# Designing a minibinder against a PRD domain-containing protein

The target is a PRD domain-containing protein from Eubacteriales, possibly just one domain of it. Its binding site combines helices, loops and a strand near the C-terminus.

Target sequence: MKNMRIKKVLNNNVVIAEDVITYASKEKGLELKELIHITLTDHIDGVLTRLKKGISLSNQLTMEISRVYDTEFQIGLYAVNLLREKIGSEVLRDEAAFVAMHFLNNRMDLIWPAQNRKYGLYSNSCMIRW

Starting binder, 86 residues: MEELKKEFKEKGEKVIKEVLKKLNIDEKDVEIIPISGFMLRAIKKKDGKLLFIIIHSPLENEAFLYGVPKDMAEDIAEEIKKIFGE

A model of the two together, with the target as the first chain:
């Protein structure tokens, strides 16, 4: 019993991250790099830590992400709603934008920076490989 | 995994400082704040305005810069390759 409580607490970020990734792949049809399991799990751990400290991070790109990358932003909102349910704390809409960035960076079919989009985020973003 | 996060924090901060240099922004006016183990943001200390975000794909040789104009990214690509290639 004690070990099950500890395992459950230690795996909250993993459970939440896997739920969000399943939603993205099954409900939104995204093809995702395996790396997203690592980066999103780490990010969710960071969100949980900040929420316990009462810290919220703003994202001035939220408006552009929601407008240009609606699918990824909806996945981010799904994650935010799941966090709100499991933690019982308010979670800012800007956290959905941070989550969406993980999905943008880990789509197998996204070509960076070859496409210049009308509404700006690609014109103000780049990917660098070495 | 903790080693990869430490490496990213150090190298990501170096990249941010090089970007600030090319923008003629004094790094003393900027605060670098981790969002997660592989995502950093740079904000102006004075008003908290977001300058840009860097994200690294650990185990891959790639990084993403948000808030940086595309033409500047080409200018800094060699600096980023140098920093992350060490």
């Amino acid at each position: 019993m004690k070990n099950m409580r500890i395992k459950k607490v230690l795996n909250n970020n993993v459970v939440i991250a896997e739920d969000v990734i399943t939603y993205a792949s099954k409900e939104k049809g995204l093809e995702l790099k395996e790396l997203i399991h690592i980066t999103l799990t780490d990010h969710i751990d960071g969100v949980l830590t900040r929420l316990k400290k009462g810290i919220s991070l703003s994202n001035q790109l939220t408006m552009e992400i929601s407008r240009v990358y609606d699918t990824e932003f909806q996945i981010g909102l799904y994650a935010v709603n799941l966090l709100r349910e499991k933690i019982g704390s308010e979670v800012l809409r800007d956290e959905a934008a941070f989550v969406a960035m993980h999905f943008l960076n880990n789509r197998m079919d996204l070509i960076w920076p070859a496409q210049n989009r009308k509404y700006g985020l690609y014109s103000n973003s780049c990917m660098i490989r070495w | 995994m903790e080693e990869l996060k430490k490496e990213f924090k150090e190298k990501g901060e170096k990249v941010i400082k090089e970007v600030l240099k090319k923008l003629n922004i004094d790094e003393k006016d900027v605060e670098i704040i981790p969002i997660s183990g592989f995502m950093l943001r740079a904000i102006k200390k004075k008003d908290g305005k977001l300058l840009f975000i860097i994200i690294h794909s650990p185990l891959e040789n790639e990084a993403f810069l948000y808030g940086v104009p595309k033409d500047m990214a080409e200018d800094i690509a060699e600096e980023i390759k140098k920093i992350f290639g060490e």

Nothing here has been assayed: all structures and effects on binding are a model's predictions. Each variant is built on and compared with the parent, the best design so far.

## The binder's fourth strand and its neighbors

Problem: What happens with M to R at position 1, the binder's N-terminus, and L to H at position 65, in its fourth strand?

Solution: The variant is far inferior by the score, with no reliable pose. In the parent, M1 rests on target I38, while L65 packs against target C126 and pairs with its backbone. Polar replacements may suit these greasy contacts poorly.

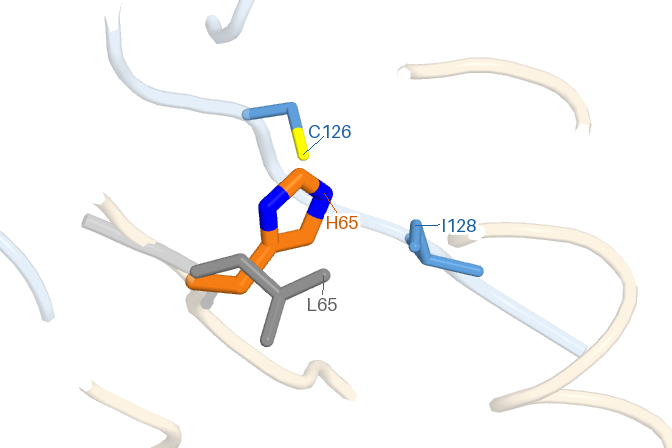
L to H at position 65 on the parent's pose near target C126 and I128, with the old side chain gray, the new one orange and the target blue. Each close-up shows one of several predicted models, with close polar atoms joined by dashes; the text goes by what most predictions agree on, which may be fewer bonds.

Problem: How does the binder fare with S to L at position 57, in the third strand, and N to A at position 61, in the following loop?

Solution: Binding is predicted to weaken greatly, and the model cannot place the binder confidently. S57 only grazes target L35, but N61 hydrogen-bonds to target W130 through both backbone and side chain. Alanine lacks the amide, a plausible cost, though leucine's bulk may also matter.

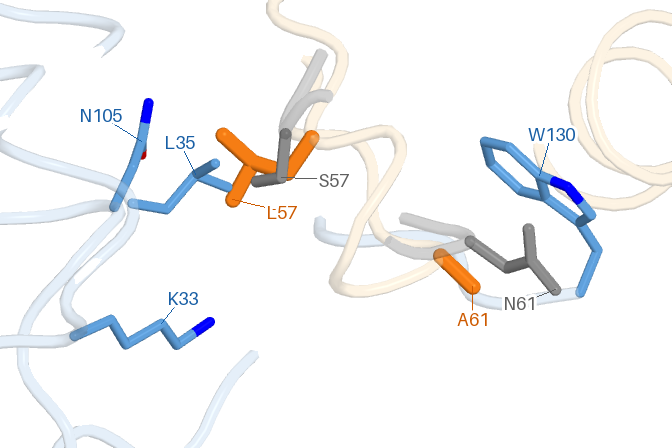
S to L at position 57 and N to A at position 61 on the parent's pose, with target L35 and W130.

Problem: What about A to R at position 73 and A to S at position 77, both in the second helix?

Solution: By the score this pair is much inferior, and its pose is uncertain. The parent's A73 sits against target C126, and A77 brushes target I128. A long, charged arginine may not fit where a methyl group does.

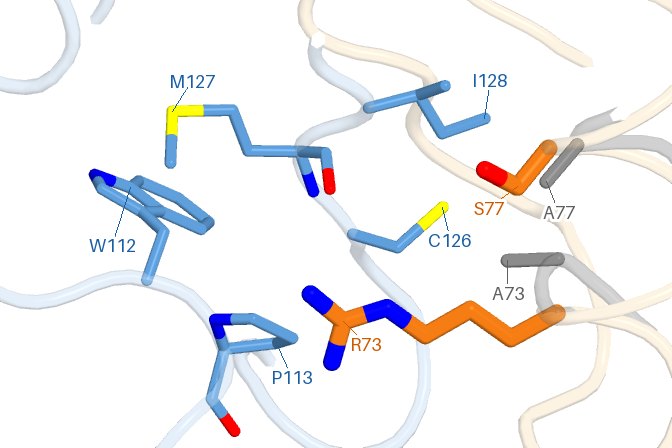
A to R at position 73 and A to S at position 77 on the parent's pose, near target C126 and I128.

Problem: What follows from K to R at position 5, in the first helix, and A to Y at position 63, in the fourth strand?

Solution: Predicted binding is far weaker, with no dependable pose. K5 forms a salt bridge with target D42, which arginine could in principle keep. A63 pairs with the backbone of target I128 and lies against target W130, so crowding by tyrosine seems the likelier problem.

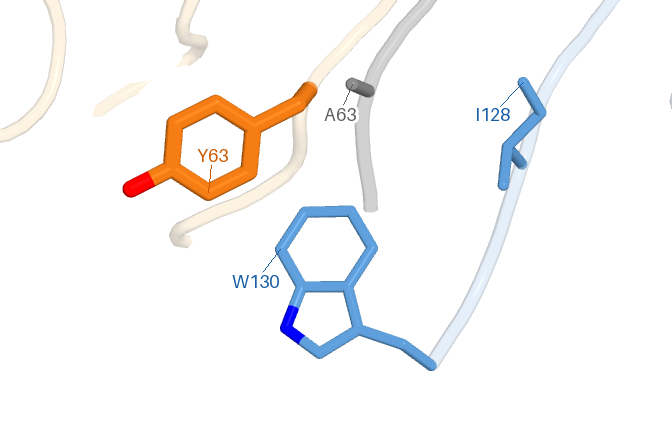
A to Y at position 63 on the parent's pose, beside target I128 and W130.

Problem: What comes of E to D at position 62 and Y to W at position 66, in the fourth strand, plus K to A at position 81, in the second helix?

Solution: The trio is far inferior by the score and yields no trustworthy pose. E62 bridges to target K33 and R129, Y66 hydrogen-bonds to target N105, and K81 leans on target W130. Shorter reach, a bulkier ring or lost packing could each contribute.

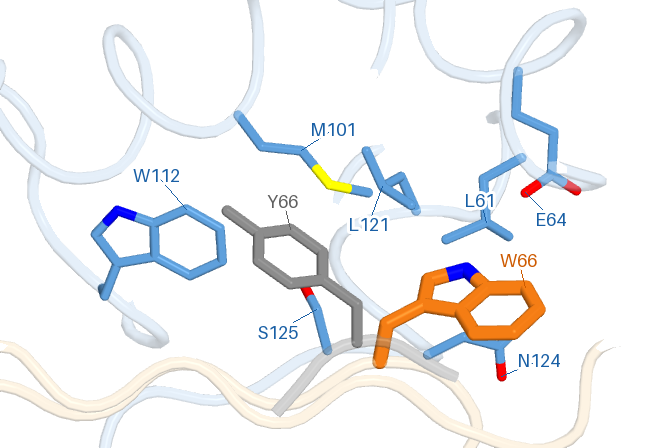
Y to W at position 66 on the parent's pose, among target L61, M101, W112 and S125.

## The face toward the target's helices and loops

Problem: What is the effect of E to K at position 18, in the first helix, E to K at position 60, in a loop, and Y to F at position 66?

Solution: This variant is superior by the score and becomes the parent. F66 gives up the hydrogen bond to target N105 and the contact with W112, but keeps target M101 and adds L61 and L104, fitting partners for a nonpolar ring. K18 makes no lasting contact, and K60 trades a salt bridge with target K33 for a like-charge encounter. The contacts do not clearly explain the gain.

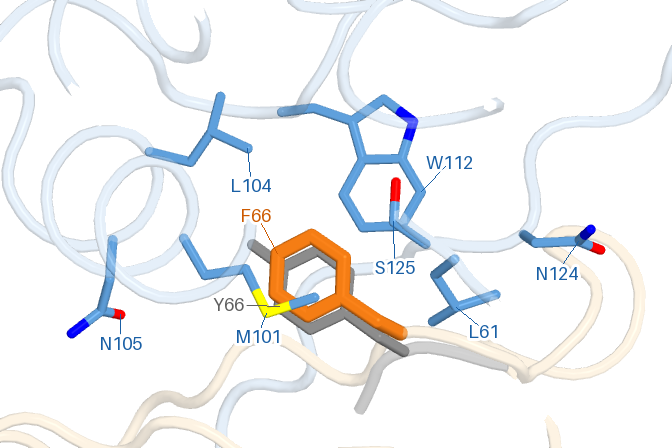
Y to F at position 66, with target L61, M101, L104 and N105.

Problem: Where do D to N at position 26, in a loop, and R to Q at position 41, in the second strand, leave the design?

Solution: They are predicted to strengthen binding, and both carry forward. Position 26 has no stable target contact either way. R41 lies against target L57, whereas Q41 hydrogen-bonds to the backbone of target S58, a natural job for an amide. Binder I33 now covers target L57, and binder G48 gains a hydrogen bond to target Q60. This rearrangement may explain the improvement.

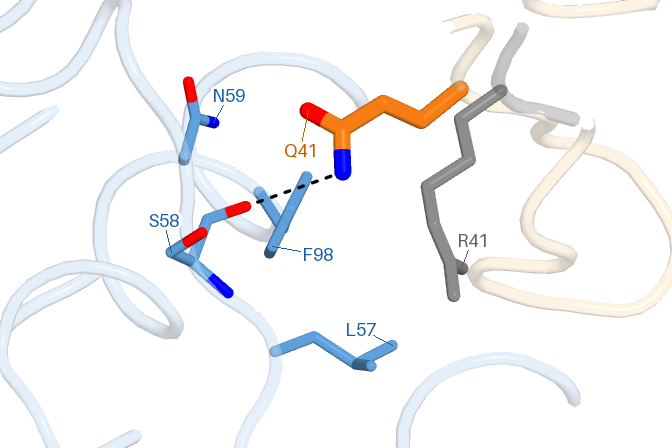
R to Q at position 41, near target L57, S58 and N59.

Problem: What results from P to E at position 58, in a loop, and F to W at position 84, in the second helix?

Solution: The variant is about level by the score, so the parent stays. P58 rests on target T39, while E58 only skims target K33 and L35. W84 packs on target W130 just as phenylalanine does, suggesting that either aromatic ring can serve.

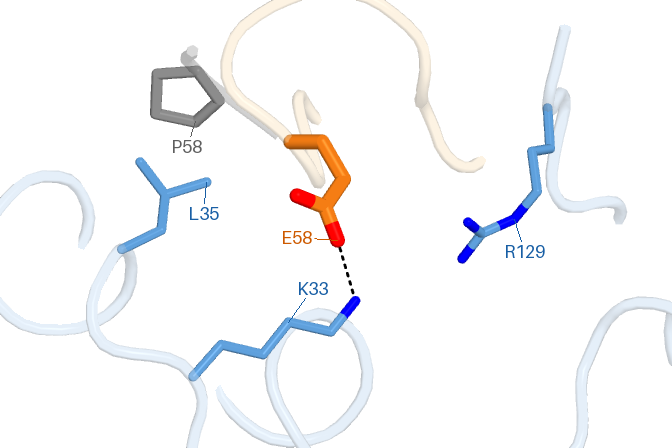
P to E at position 58, with the parent laid onto the new pose, near target K33 and L35.

Problem: How do two loop edits, K to R at position 49 and K to E at position 60, affect the design?

Solution: Predicted binding is essentially unchanged, and neither edit is kept. Either residue at position 49 hardly reaches target Q60. E60 restores the salt bridge with target K33 and still touches target L35. The bridge may add little because water competes for both charges.

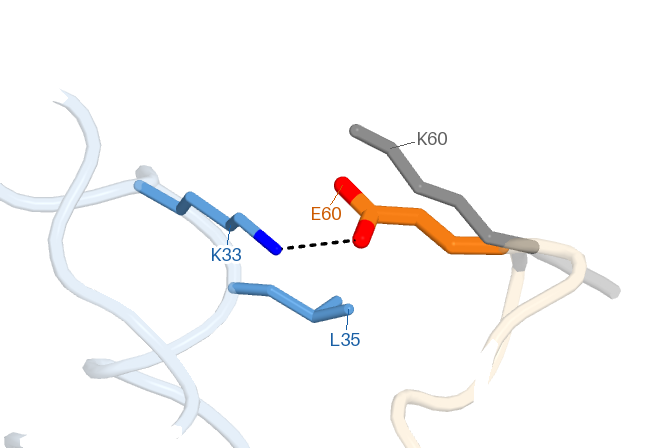
K to E at position 60, beside target K33 and L35.

Problem: What happens with F to Y at position 66 and P to E at position 69, in the loop just beyond?

Solution: The pair is far superior by the score and makes the new parent. Y66 leaves target L61, keeps M101, regains W112 and S125, and again hydrogen-bonds to N105. Position 69 only grazes target N124 either way, though removing proline may free the loop. The hydroxyl is an appealing explanation, but phenylalanine featured in an earlier gain, and neither edit is tested alone.

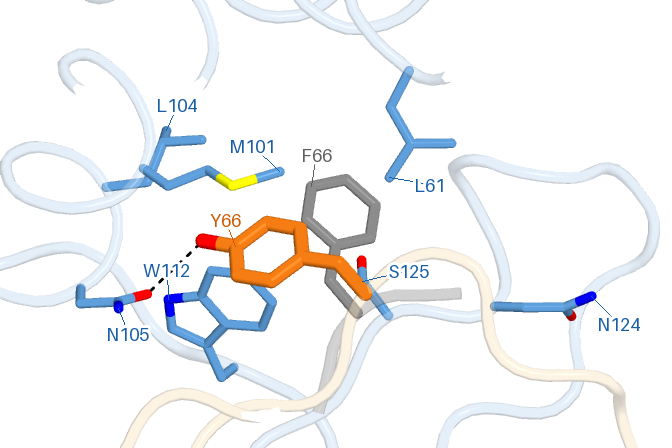
F to Y at position 66, with target M101, N105, W112 and S125.

## Along the target's C-terminal strand

Problem: What about E to Y at position 62, A to Q at position 63, and D to E at position 71, in the second helix?

Solution: Together they are predicted to weaken binding sharply, and the pose shifts. Y62 meets target W130 in place of the salt bridge to K33. Q63 loses the backbone pairing with target I128 and hydrogen-bonds to target S123 instead, while binder N61 loses its pairing with target W130. Position 71 makes no steady contact. The larger side chains may dislodge the strand.

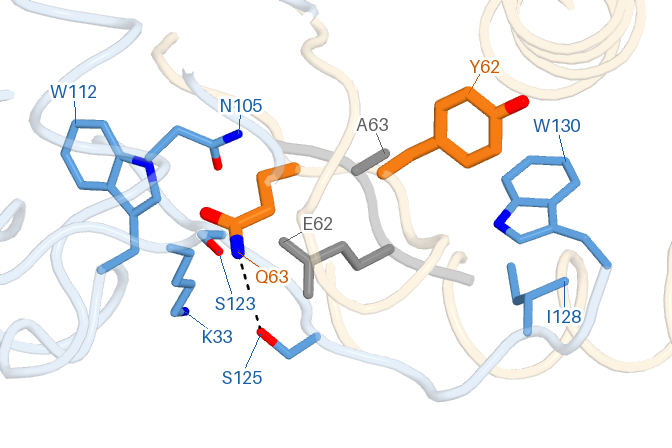
E to Y at position 62 and A to Q at position 63, with target K33, S123, I128 and W130.

Problem: How does the design respond to N to M at position 61 and Y to V at position 66?

Solution: It comes out much inferior by the score. M61 keeps its backbone pairing and packing with target W130 but loses asparagine's other hydrogen bonds. V66 loses target M101, W112 and N105, and scarcely reaches target L61, N124 and S125. Valine appears too short to stand in for the ring.

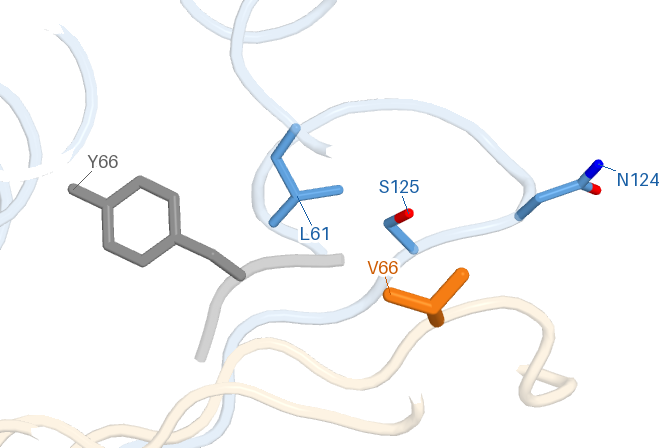
Y to V at position 66, with the parent laid onto the new pose, near target L61, N124 and S125.

Problem: What follows from P to R at position 58 and D to Y at position 71?

Solution: A large weakening of binding is predicted. P58 packs against target L35 and T39, whereas R58 only brushes target K33, L35 and L110. Y71 finds no steady partner. Since a variant with glutamate at position 58 holds level, losing proline seems an incomplete explanation; positive charge near target K33, or the tyrosine, may contribute.

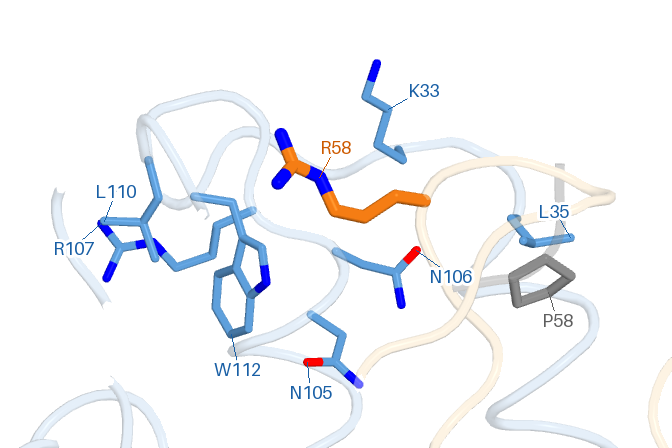
P to R at position 58, with the parent laid onto the new pose, near target K33, L35 and L110.

Problem: What is the result of E to D at position 62 with Y to F at position 66?

Solution: By the score, the variant is far inferior. D62 forms its salt bridge with target R129 instead of K33. F66 again exchanges target N105 and W112 for L61 and L104. That exchange accompanies an earlier improvement, so the shorter acid or the changed background may matter here.

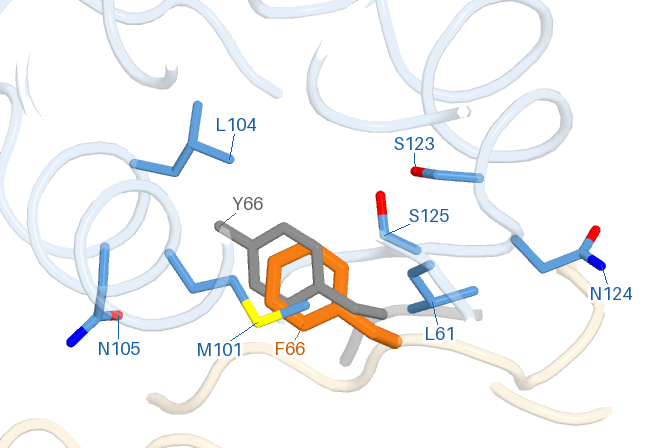
Y to F at position 66, among target L61, M101, L104 and N105.

Problem: What comes of M to I at position 39, in the second strand, E to M at position 62 and E to P at position 69?

Solution: Binding is predicted to weaken substantially. Branched I39 keeps target H102 but no longer reaches F98. M62 lies on target M127 and R129 and cannot form the salt bridge with K33. P69 still only grazes target N124 but may stiffen the loop. Any of the three could be responsible.

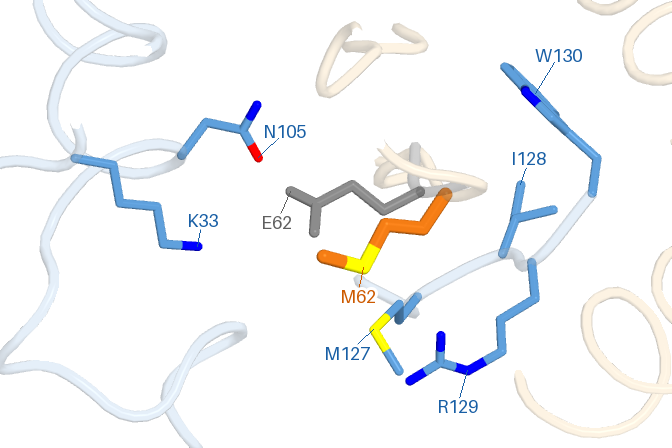
E to M at position 62, with target K33, M127 and R129.

Problem: What happens with E to F at position 62 and I to E at position 80, in the second helix?

Solution: The variant is inferior by the score, and its pose moves. F62 packs on target I128, giving up the salt bridge to K33. E80 keeps target I128 but loses W130, and binder N61 loses hydrogen bonds to that tryptophan. A carboxylate probably suits this nonpolar patch poorly.

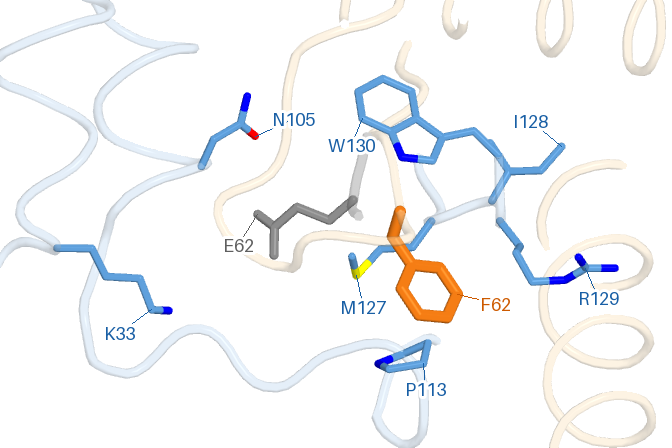
E to F at position 62, near target K33, I128 and W130.

## The whole interface

The best design is far superior to the start by the score and has a confidently predicted interface. It carries K18, N26, Q41, K60 and E69, with Y66 restored.

Final sequence: MEELKKEFKEKGEKVIKKVLKKLNINEKDVEIIPISGFMLQAIKKKDGKLLFIIIHSPLKNEAFLYGVEKDMAEDIAEEIKKIFGE

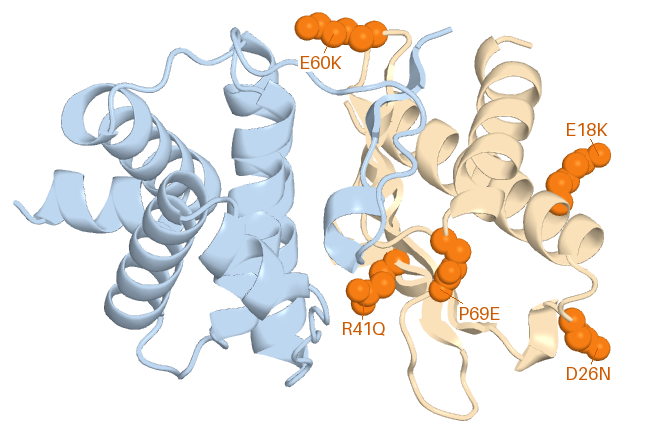
The final complex, with the target pale blue, the binder pale orange and side chains that differ from the start as orange spheres.

Because every variant combines edits, lessons about single positions remain inferences. The predictions favor a binder strand paired with target C126 to W130, with an amide at binder position 61, glutamate at 62, a small residue at 63 and a nonpolar one at 65. At position 66 they favor a six-membered aromatic ring against target M101, with tyrosine also reaching N105 in the best design.

They also favor small residues at binder positions 73 and 77, nonpolar I80 and an aromatic at 84 to help enclose the target's strand. Across the rest of the site, binder M39 covers target F98 and H102, Q41 bonds to target S58, and K5 pairs with target D42. Position 60 appears to accept either charge, while glutamate at 69 accompanies the large gain despite little contact.

The changes to avoid, on these predictions, are crowding the paired strands, putting charge into their nonpolar packing, and removing the amide at position 61, the glutamate at 62 or the ring at 66.